Designing a minibinder against serine acetyltransferase

The target is serine acetyltransferase from Enterobacterales, an enzyme of cysteine biosynthesis, and the sequence used may be just one domain. The binder has 92 residues.

Target sequence: MNRKLNSKFGIDIELGAVIGYGLDIPHHMGIVITKKARIGCNLSLKQNTTVGNKQGLKEDDFIIIGNNVDIGANTCIIGSITIGDNVIIGAMSFVNKSIPANSIYITKKTSEVIPVINHKKWD

Starting binder: GLLSLEEIKQKLASMVKELSKLSEKEAKKRAKEIKKEAKKLLKENGYKKITVGARFDKVERRLYFLFEFSKDGEKETIIIKAIILSAQAKNQ

Co-folded model of the target and the binder:
Amino acid sequence: MNRKLNSKFGIDIELGAVIGYGLDIPHHMGIVITKKARIGCNLSLKQNTTVGNKQGLKEDDFIIIGNNVDIGANTCIIGSITIGDNVIIGAMSFVNKSIPANSIYITKKTSEVIPVINHKKWD
Amino acid sequence: GLLSLEEIKQKLASMVKELSKLSEKEAKKRAKEIKKEAKKLLKENGYKKITVGARFDKVERRLYFLFEFSKDGEKETIIIKAIILSAQAKNQ
Repeated sequence: MNRKLNSKFGIDIELGAVIGYGLDIPHHMGIVITKKARIGCNLSLKQNTTVGNKQGLKEDDFIIIGNNVDIGANTCIIGSITIGDNVIIGAMSFVNKSIPANSIYITKKTSEVIPVINHKKWD
Repeated sequence: GLLSLEEIKQKLASMVKELSKLSEKEAKKRAKEIKKEAKKLLKENGYKKITVGARFDKVERRLYFLFEFSKDGEKETIIIKAIILSAQAKNQ
């Protein structure tokens, strides 16, 4: 059984991940990074953010994140993908496709207010 | 003799660079051969814990290679990419 590194700050970086210098985690809650991650320098990760793997541990299943990437809170990065250098990912994003260098990834969101369907009191 | 780390890096880069002249289909086929050749090259030069991954990214049209290997406790991680041109460009 592979043993994960314990984190006193709510950070779970699997043994085997490769991360360059300057990792910045301003809020040390809910950070998960897979052992398949290959990350450059000066990554900034906000809270409740996952850099996850695809299922399986094959040689081809790796996540590349370049230099100077900034990842907003509550973001999930999943898959065998590449995030280029100087990318900014907005908060509350789901990323399962590669992002070219020098890009801003914005997830536009809409909201609806829908009435709750009443239940019979005797349910 | 054994090749230096810099010579290894140059040979690995040269292998991947040749892929930019190939179609997507041919490059994927050649990539499988490169994985085998790279593992052999690294093993013959005394490296251990050898991993070679290759992944094509359709958005960027690039083939990414991940080479990981170690010697005397020192781990090397090298990512090399090739831009794969369209089938039209291949025939020019």

The target site combines an acidic helical patch (Glu59, Asp60), strand residues including Arg38 and Ile64, and loop residues including Val18, Phe62, Ser80 to Thr82, and Ser98 to Pro100. The binder faces it with three strands and its second helix. All structures and effects on binding here are a model's predictions, plausible perhaps, but unmeasured. Each step is compared with the working design, the best so far, which changes only when a variant beats it.

1. Q: What does K81S, in the binder's third strand, do? A: The modelled interface improves, and Ser81 enters the working design. Neither lysine nor serine holds a steady contact with the target, so the contacts do not explain the gain.

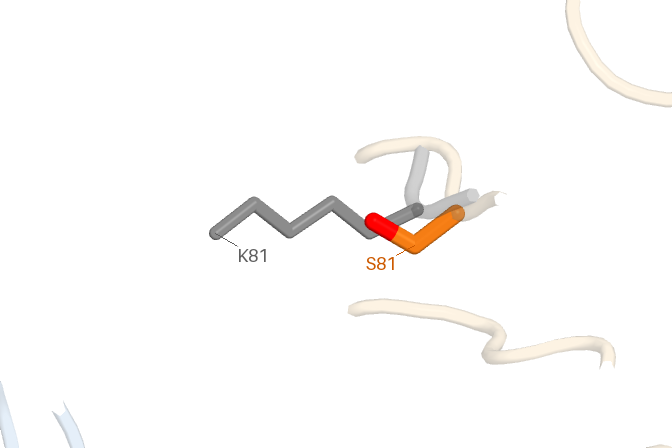
K81S, with no target residue near enough to draw; close-ups show old side chains in gray, new ones in orange and target residues in blue. Only one of the repeated predictions is pictured each time, with dashes for its possible hydrogen bonds; the text goes by what most predictions agree on, which may be fewer bonds.

2. Q: How does E18Q, in the binder's first helix, fare? A: It scores far below the working design. Glu18 has no lasting target contact, yet neutralizing it leaves the model unable to place the binder confidently. The cause may lie within the binder itself.

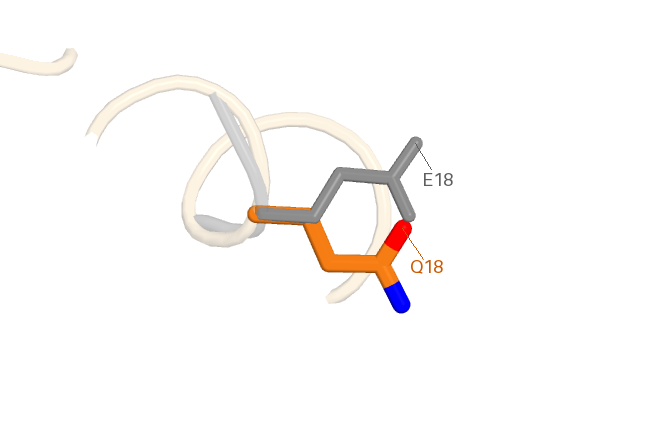
E18Q overlaid on the earlier pose, with no target residue nearby.

3. Q: What follows from K75P, in the third strand? A: The binder is much less likely to bind, by the model, and has no reliable placement. Its Lys75 sits near the target's Arg38, so proline would remove a like charge. But proline also lacks a backbone NH and probably disrupts the strand.

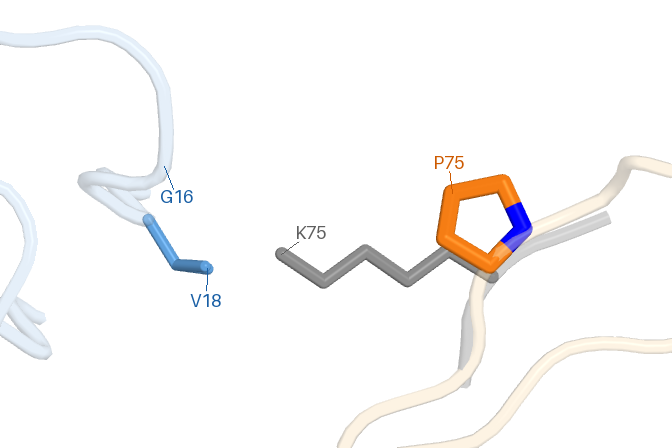
K75P overlaid on the earlier pose, near target Gly16 and Val18.

4. Q: What about E60M, in the loop between the first two strands? A: The modelled interface improves greatly, and Met60 is kept. Glutamate only grazes the target's Thr82, whereas methionine rests against Thr82, Ser98 and Pro100. The binder's Asp57 also gains a hydrogen bond to target Thr82. A flexible, nonpolar chain probably covers this uncharged patch better than a carboxylate, which is costly to pull out of water.

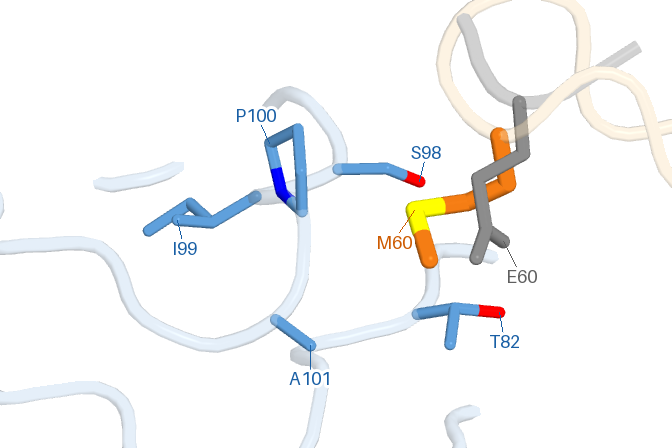
E60M beside target Thr82, Ser98 and Pro100.

5. Q: How does K11R, in the first helix, compare? A: It scores about level with the working design and is not adopted. Both side chains are positive, and neither engages the target steadily. The binder's Ile79 loses contact with target Arg38, at no apparent cost.

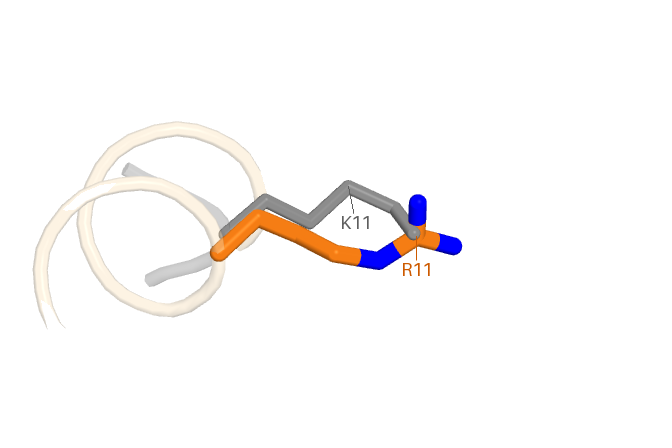
K11R, with no target residue in range.

6. Q: What happens with M60G, in the binder's loop? A: The modelled interface deteriorates sharply, and the binder's position becomes uncertain. Glycine has no side chain to cover target Thr82, Ser98 and Pro100, and it may loosen the loop too. Together with step 4, this suggests that nonpolar bulk is useful here.

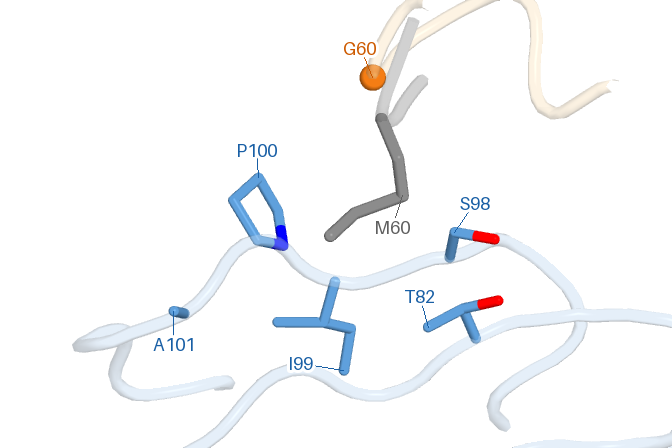
M60G overlaid on the earlier pose, beside target Thr82, Ser98 and Pro100.

7. Q: What does K35R/A54N/R55L/D57T, in the second helix and first strand, do? A: It scores far below the working design, with no dependable pose. Before the change, binder Lys35 forms salt bridges with target Glu59 and Asp60, and binder Ala54 makes a backbone hydrogen bond to that Asp60. Binder Arg55 hydrogen bonds to target Thr82 and the backbone of Phe62, Ser80 and Ile81, while binder Asp57 bonds to target Thr82 and Ser98. Leucine cannot supply arginine's side-chain bonds, a plausible cause, though no substitution is isolated.

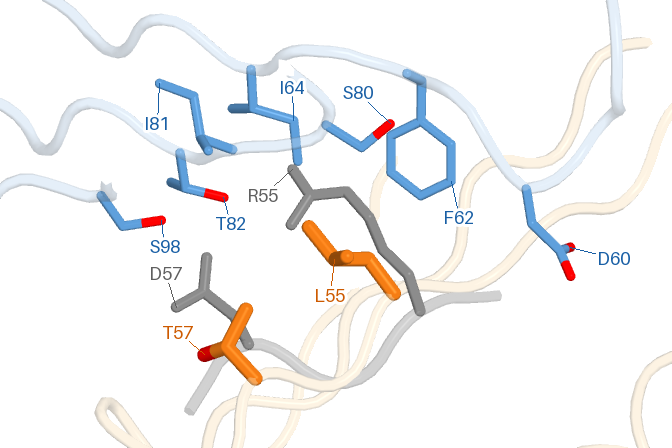
R55L/D57T overlaid on the earlier pose, near target Phe62, Ser80, Thr82 and Ser98.

8. Q: And A54K/Y64I/E68K/I79P, spread over all three strands? A: By the model, binding is far less likely, and no clear pose emerges. The binder gives up Tyr64, which lies against target Phe62, Ile64 and Thr82, and Ile79, which meets target Arg38 and Ile64. Lysine at binder position 68 would turn a salt bridge with Arg38 into repulsion. These changes, proline in a strand, or the added bulk at 54 could each contribute.

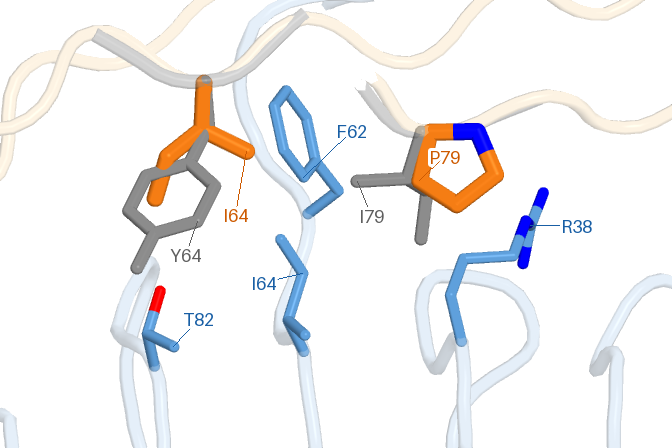
Y64I/I79P overlaid on the earlier pose, near target Arg38, Phe62 and Ile64.

9. Q: How does L66F, in the second strand, fare? A: It scores well below the working design, and the model cannot settle on a placement. Binder Leu66 nestles against target Arg38 and Phe62. Phenylalanine is also nonpolar, so the trouble is probably the size and shape of its rigid ring.

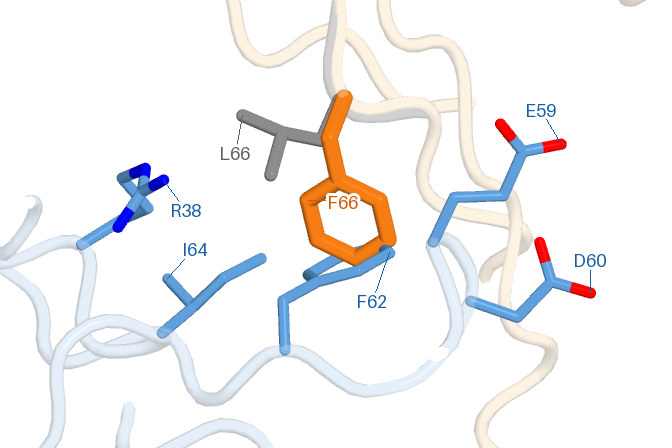
L66F overlaid on the earlier pose, beside target Arg38 and Phe62.

10. Q: What comes of R55Y/D57E/V59D/M60I, in the first strand and following loop? A: The modelled interface deteriorates severely, leaving no trustworthy pose. Tyrosine is unlikely to reproduce the hydrogen bonds of binder Arg55, and glutamate lengthens the reach of Asp57. Aspartate puts charge where binder Val59 touches target Ser98 and Pro100, and branched isoleucine reshapes the neighboring Met60 contact. Their effects cannot be separated.

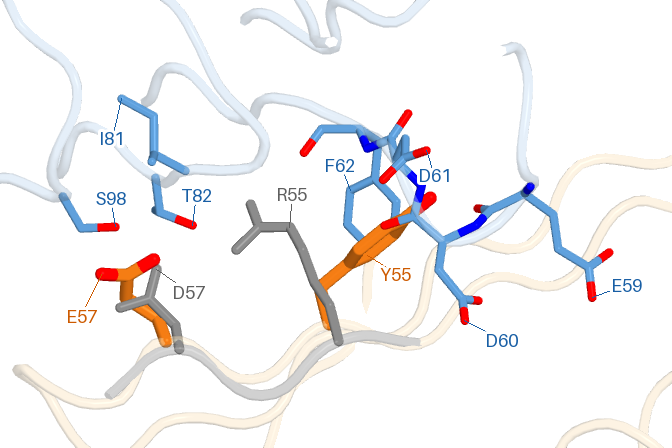
R55Y/D57E overlaid on the earlier pose, near target Phe62, Ile81, Thr82 and Ser98.

11. Q: What does G53I/R55F/D57E/M60P do in the same region? A: This variant is much less likely to bind, by the model, and its placement is unresolved. Binder Gly53 just brushes target Glu59, Asp60 and Phe62, so isoleucine adds bulk close to the surface. The other substitutions alter the binder's Arg55, Asp57 and Met60, which all meet target Thr82. Any or all may matter.

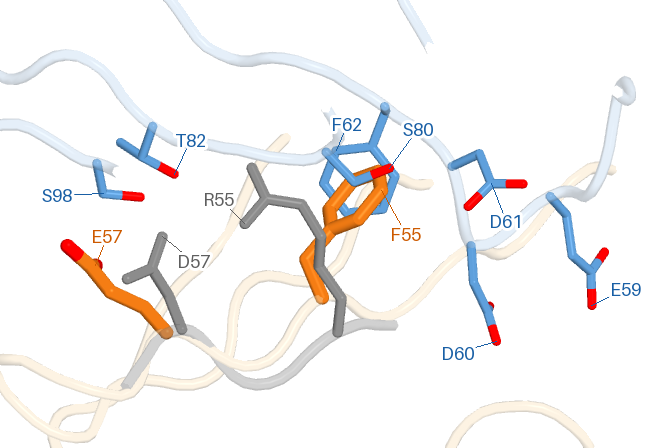
R55F/D57E overlaid on the earlier pose, near target Phe62, Ser80, Thr82 and Ser98.

12. Q: How about K39E/R55Y/D57P/L66I, in the second helix and first two strands? A: It scores far below the working design and cannot be placed reliably. Binder Lys39 pairs with target Glu59, which a glutamate would repel. The hydrogen bonding side chains of binder Arg55 and Asp57 also go, and isoleucine changes the shape facing target Arg38 and Phe62. No single cause stands out.

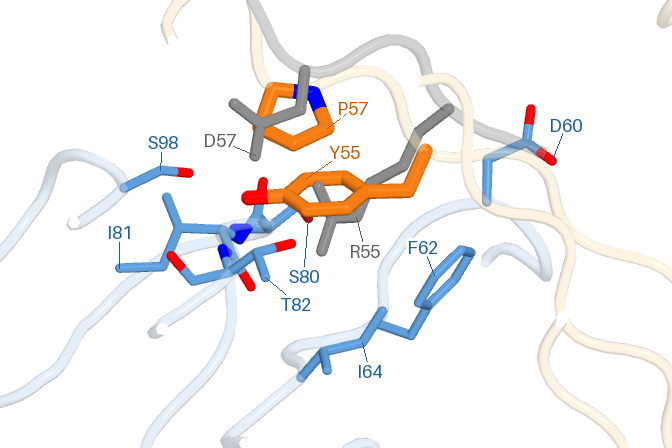
R55Y/D57P overlaid on the earlier pose, near target Phe62, Ser80, Thr82 and Ser98.

13. Q: What does R55F do alone in the first strand? A: The modelled interface deteriorates drastically, and the pose becomes uncertain. Binder Arg55 both lies along target Phe62, Ser80 and Ile81 and hydrogen bonds to their backbone. Phenylalanine offers surface but no side-chain donors. This isolated substitution suggests that arginine's long reach and polar tip anchor the interface.

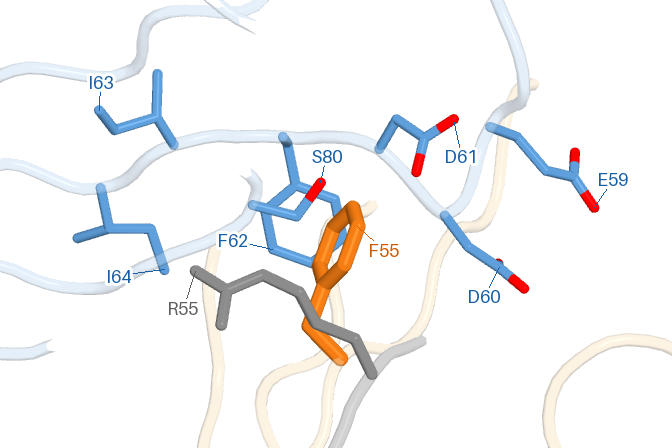
R55F overlaid on the earlier pose, near target Asp60, Phe62 and Ser80.

14. Q: What follows from A54I/Y64L/F65E/E68G, in the first two strands? A: Binding is far less likely, by the model, which finds no convincing pose. Leucine offers less surface than binder Tyr64 to target Phe62, Ile64 and Thr82, and glycine removes the salt bridge to target Arg38. Binder Phe65 hardly reaches the target, so a charge there may instead disturb the fold. Isoleucine might crowd the backbone bond at binder position 54. All are untested separately.

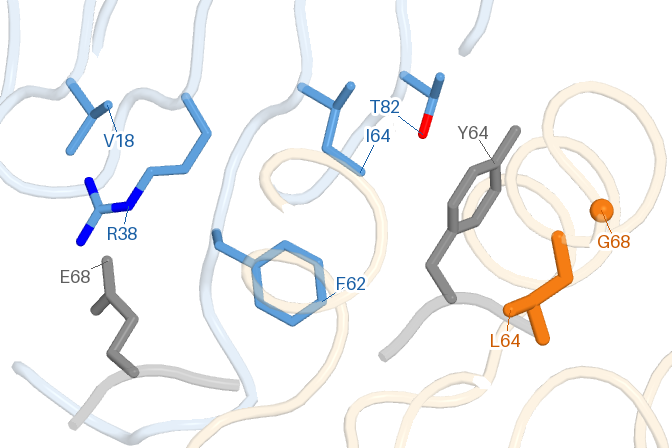
Y64L/E68G overlaid on the earlier pose, near target Arg38, Phe62 and Ile64.

15. Q: How does T77L, in the third strand, compare? A: It scores far below the working design. Threonine only skims target Val18 and Arg38, while leucine presses against both. Binder Ile79 loses touch with Arg38, though the same loss is harmless in step 5, and binder Lys75 is no longer near that like charge. Perhaps a bulky, nonpolar group hinders the charged Arg38. More contact need not mean a better design.

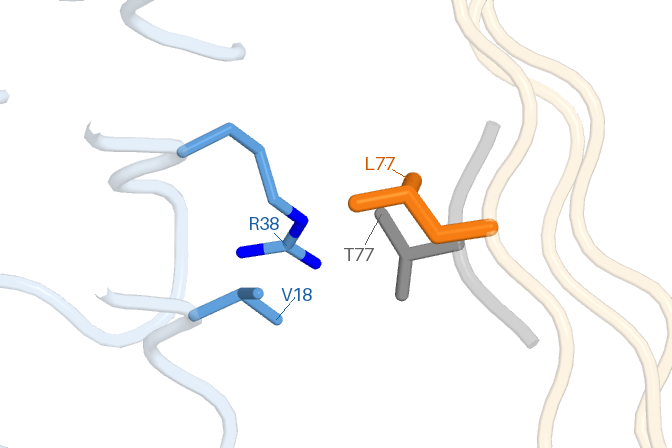
T77L beside target Val18 and Arg38.

16. Q: What does T51S/E68D/T77S/I84V, across the three strands and a later loop, do? A: The modelled interface improves, and all four substitutions join the working design. Binder Ser77 hydrogen bonds to target Arg38, which threonine only skims, and the shorter Asp68 keeps the salt bridge. Binder Lys75 no longer lies close to Arg38. Like the residues they replace, binder Ser51 only grazes target Glu59 and Val84 has no steady contact. Small polar partners may suit Arg38, but the credit belongs to the set.

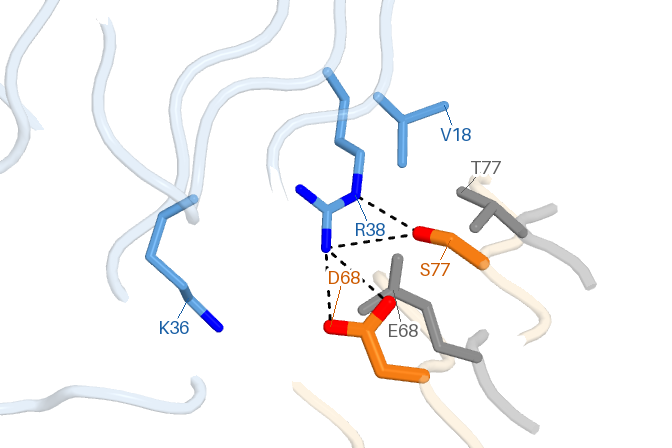
E68D/T77S beside target Val18, Lys36 and Arg38.

17. Q: How does K35Y/A54R/R55T/I79Q, in the second helix and the first and third strands, fare? A: It scores far below the working design, with no credible placement. Tyrosine cannot form binder Lys35's salt bridges, threonine lacks Arg55's reach, and glutamine brings a polar group toward target Ile64. Arginine at binder position 54 also adds bulk near target Asp60. The loss may have several sources.

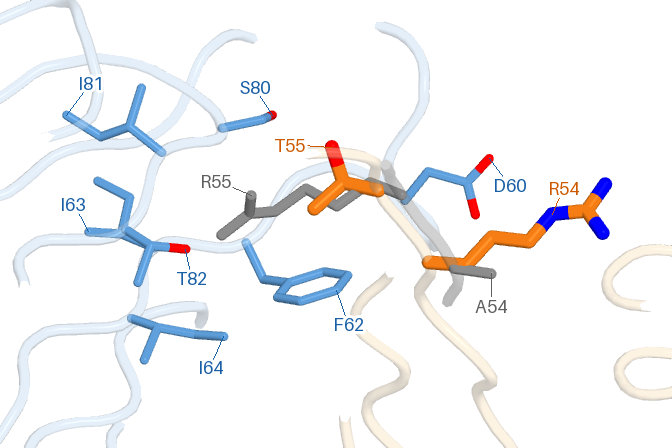
A54R/R55T overlaid on the earlier pose, near target Asp60, Phe62 and Ser80.

18. Q: What about G53I/V59D/L66N/Q88A, in the first two strands, their loop and the third helix? A: The modelled interface deteriorates greatly, although new contacts form. Binder Ile53 leans on target Asp60 and Phe62, and binder Asn66 adds a hydrogen bond to target Arg38. Binder Asp59 bonds to the target's Ser98 backbone but gives up Pro100, while position 88 stays out of contact. Meanwhile, binder Lys35 and Lys39 lose their salt bridges to the acidic patch. That loss may outweigh the gains, though it cannot be traced to one substitution.

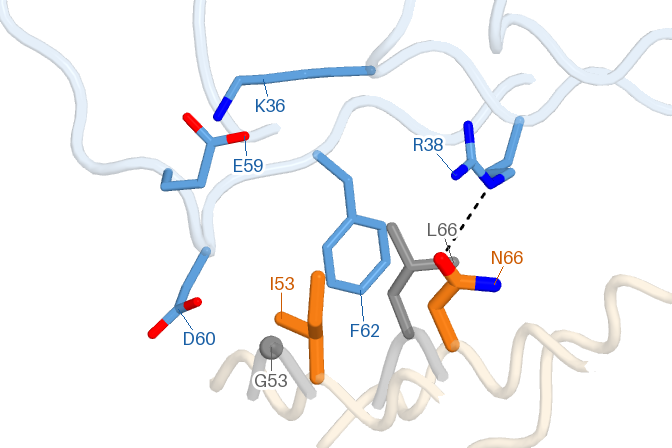
G53I/L66N near target Arg38, Glu59, Asp60 and Phe62.

19. Q: What does G53R/R55K/Y64W/D68K, in the first two strands, do? A: By the model, the binder is far less likely to bind, and its pose is unclear. Lysine keeps binder Arg55's charge but not its broad hydrogen bonding tip, and Lys68 would repel target Arg38. Arginine and tryptophan both add bulk near target Phe62. The combination does not show whether lysine alone could serve at position 55.

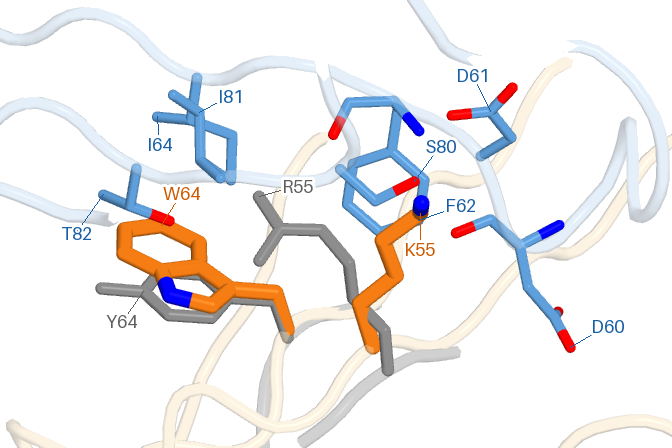
R55K/Y64W overlaid on the earlier pose, near target Phe62, Ile64, Ser80 and Thr82.

The best design overall comes from step 16 and carries T51S/E60M/E68D/T77S/K81S/I84V. It scores far above the starting binder, with a confidently predicted interface.

Final binder: GLLSLEEIKQKLASMVKELSKLSEKEAKKRAKEIKKEAKKLLKENGYKKISVGARFDKVMRRLYFLFDFSKDGEKESIIISAIVLSAQAKNQ

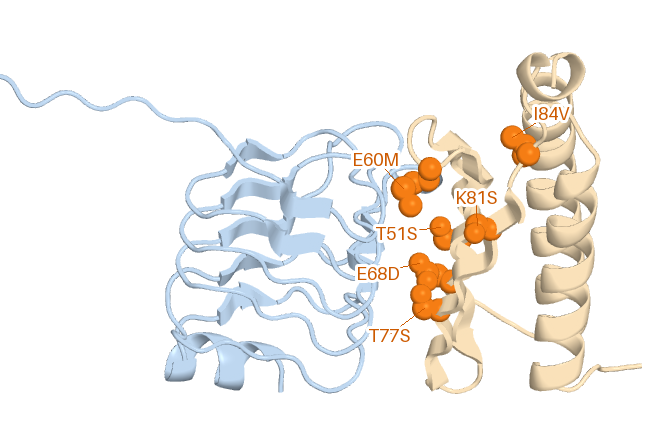
The final complex, with the target in pale blue, the binder in pale orange and side chains that differ from the start as orange spheres.

For this target, the predictions favor a binder with Arg55 reaching the target backbone at Phe62, Ser80 and Ile81, and Asp57 hydrogen bonding to target Thr82 and Ser98. Nonpolar binder residues surround this anchor: Val59 and Met60 by target Pro100, Tyr64 and Leu66 against target Phe62, and Ile79 against target Ile64. Single substitutions support Arg55, Met60 and Leu66 most directly, while the others rest on contacts and combined changes.

The predictions also favor complementary charges at the edges. Binder Lys35 and Lys39 face the target's acidic Glu59 and Asp60, with the backbone of binder Ala54 bonded to the latter. Target Arg38 is met by an acid at binder position 68 and a small hydroxyl at 77.

They disfavor phenylalanine at binder positions 55 or 66, glycine at 60, proline at 75, leucine at 77 and, for unclear reasons, glutamine at 18. Reversing the edge charges, or trading their salt bridges for extra packing, also looks unpromising, though these changes appear only in combinations.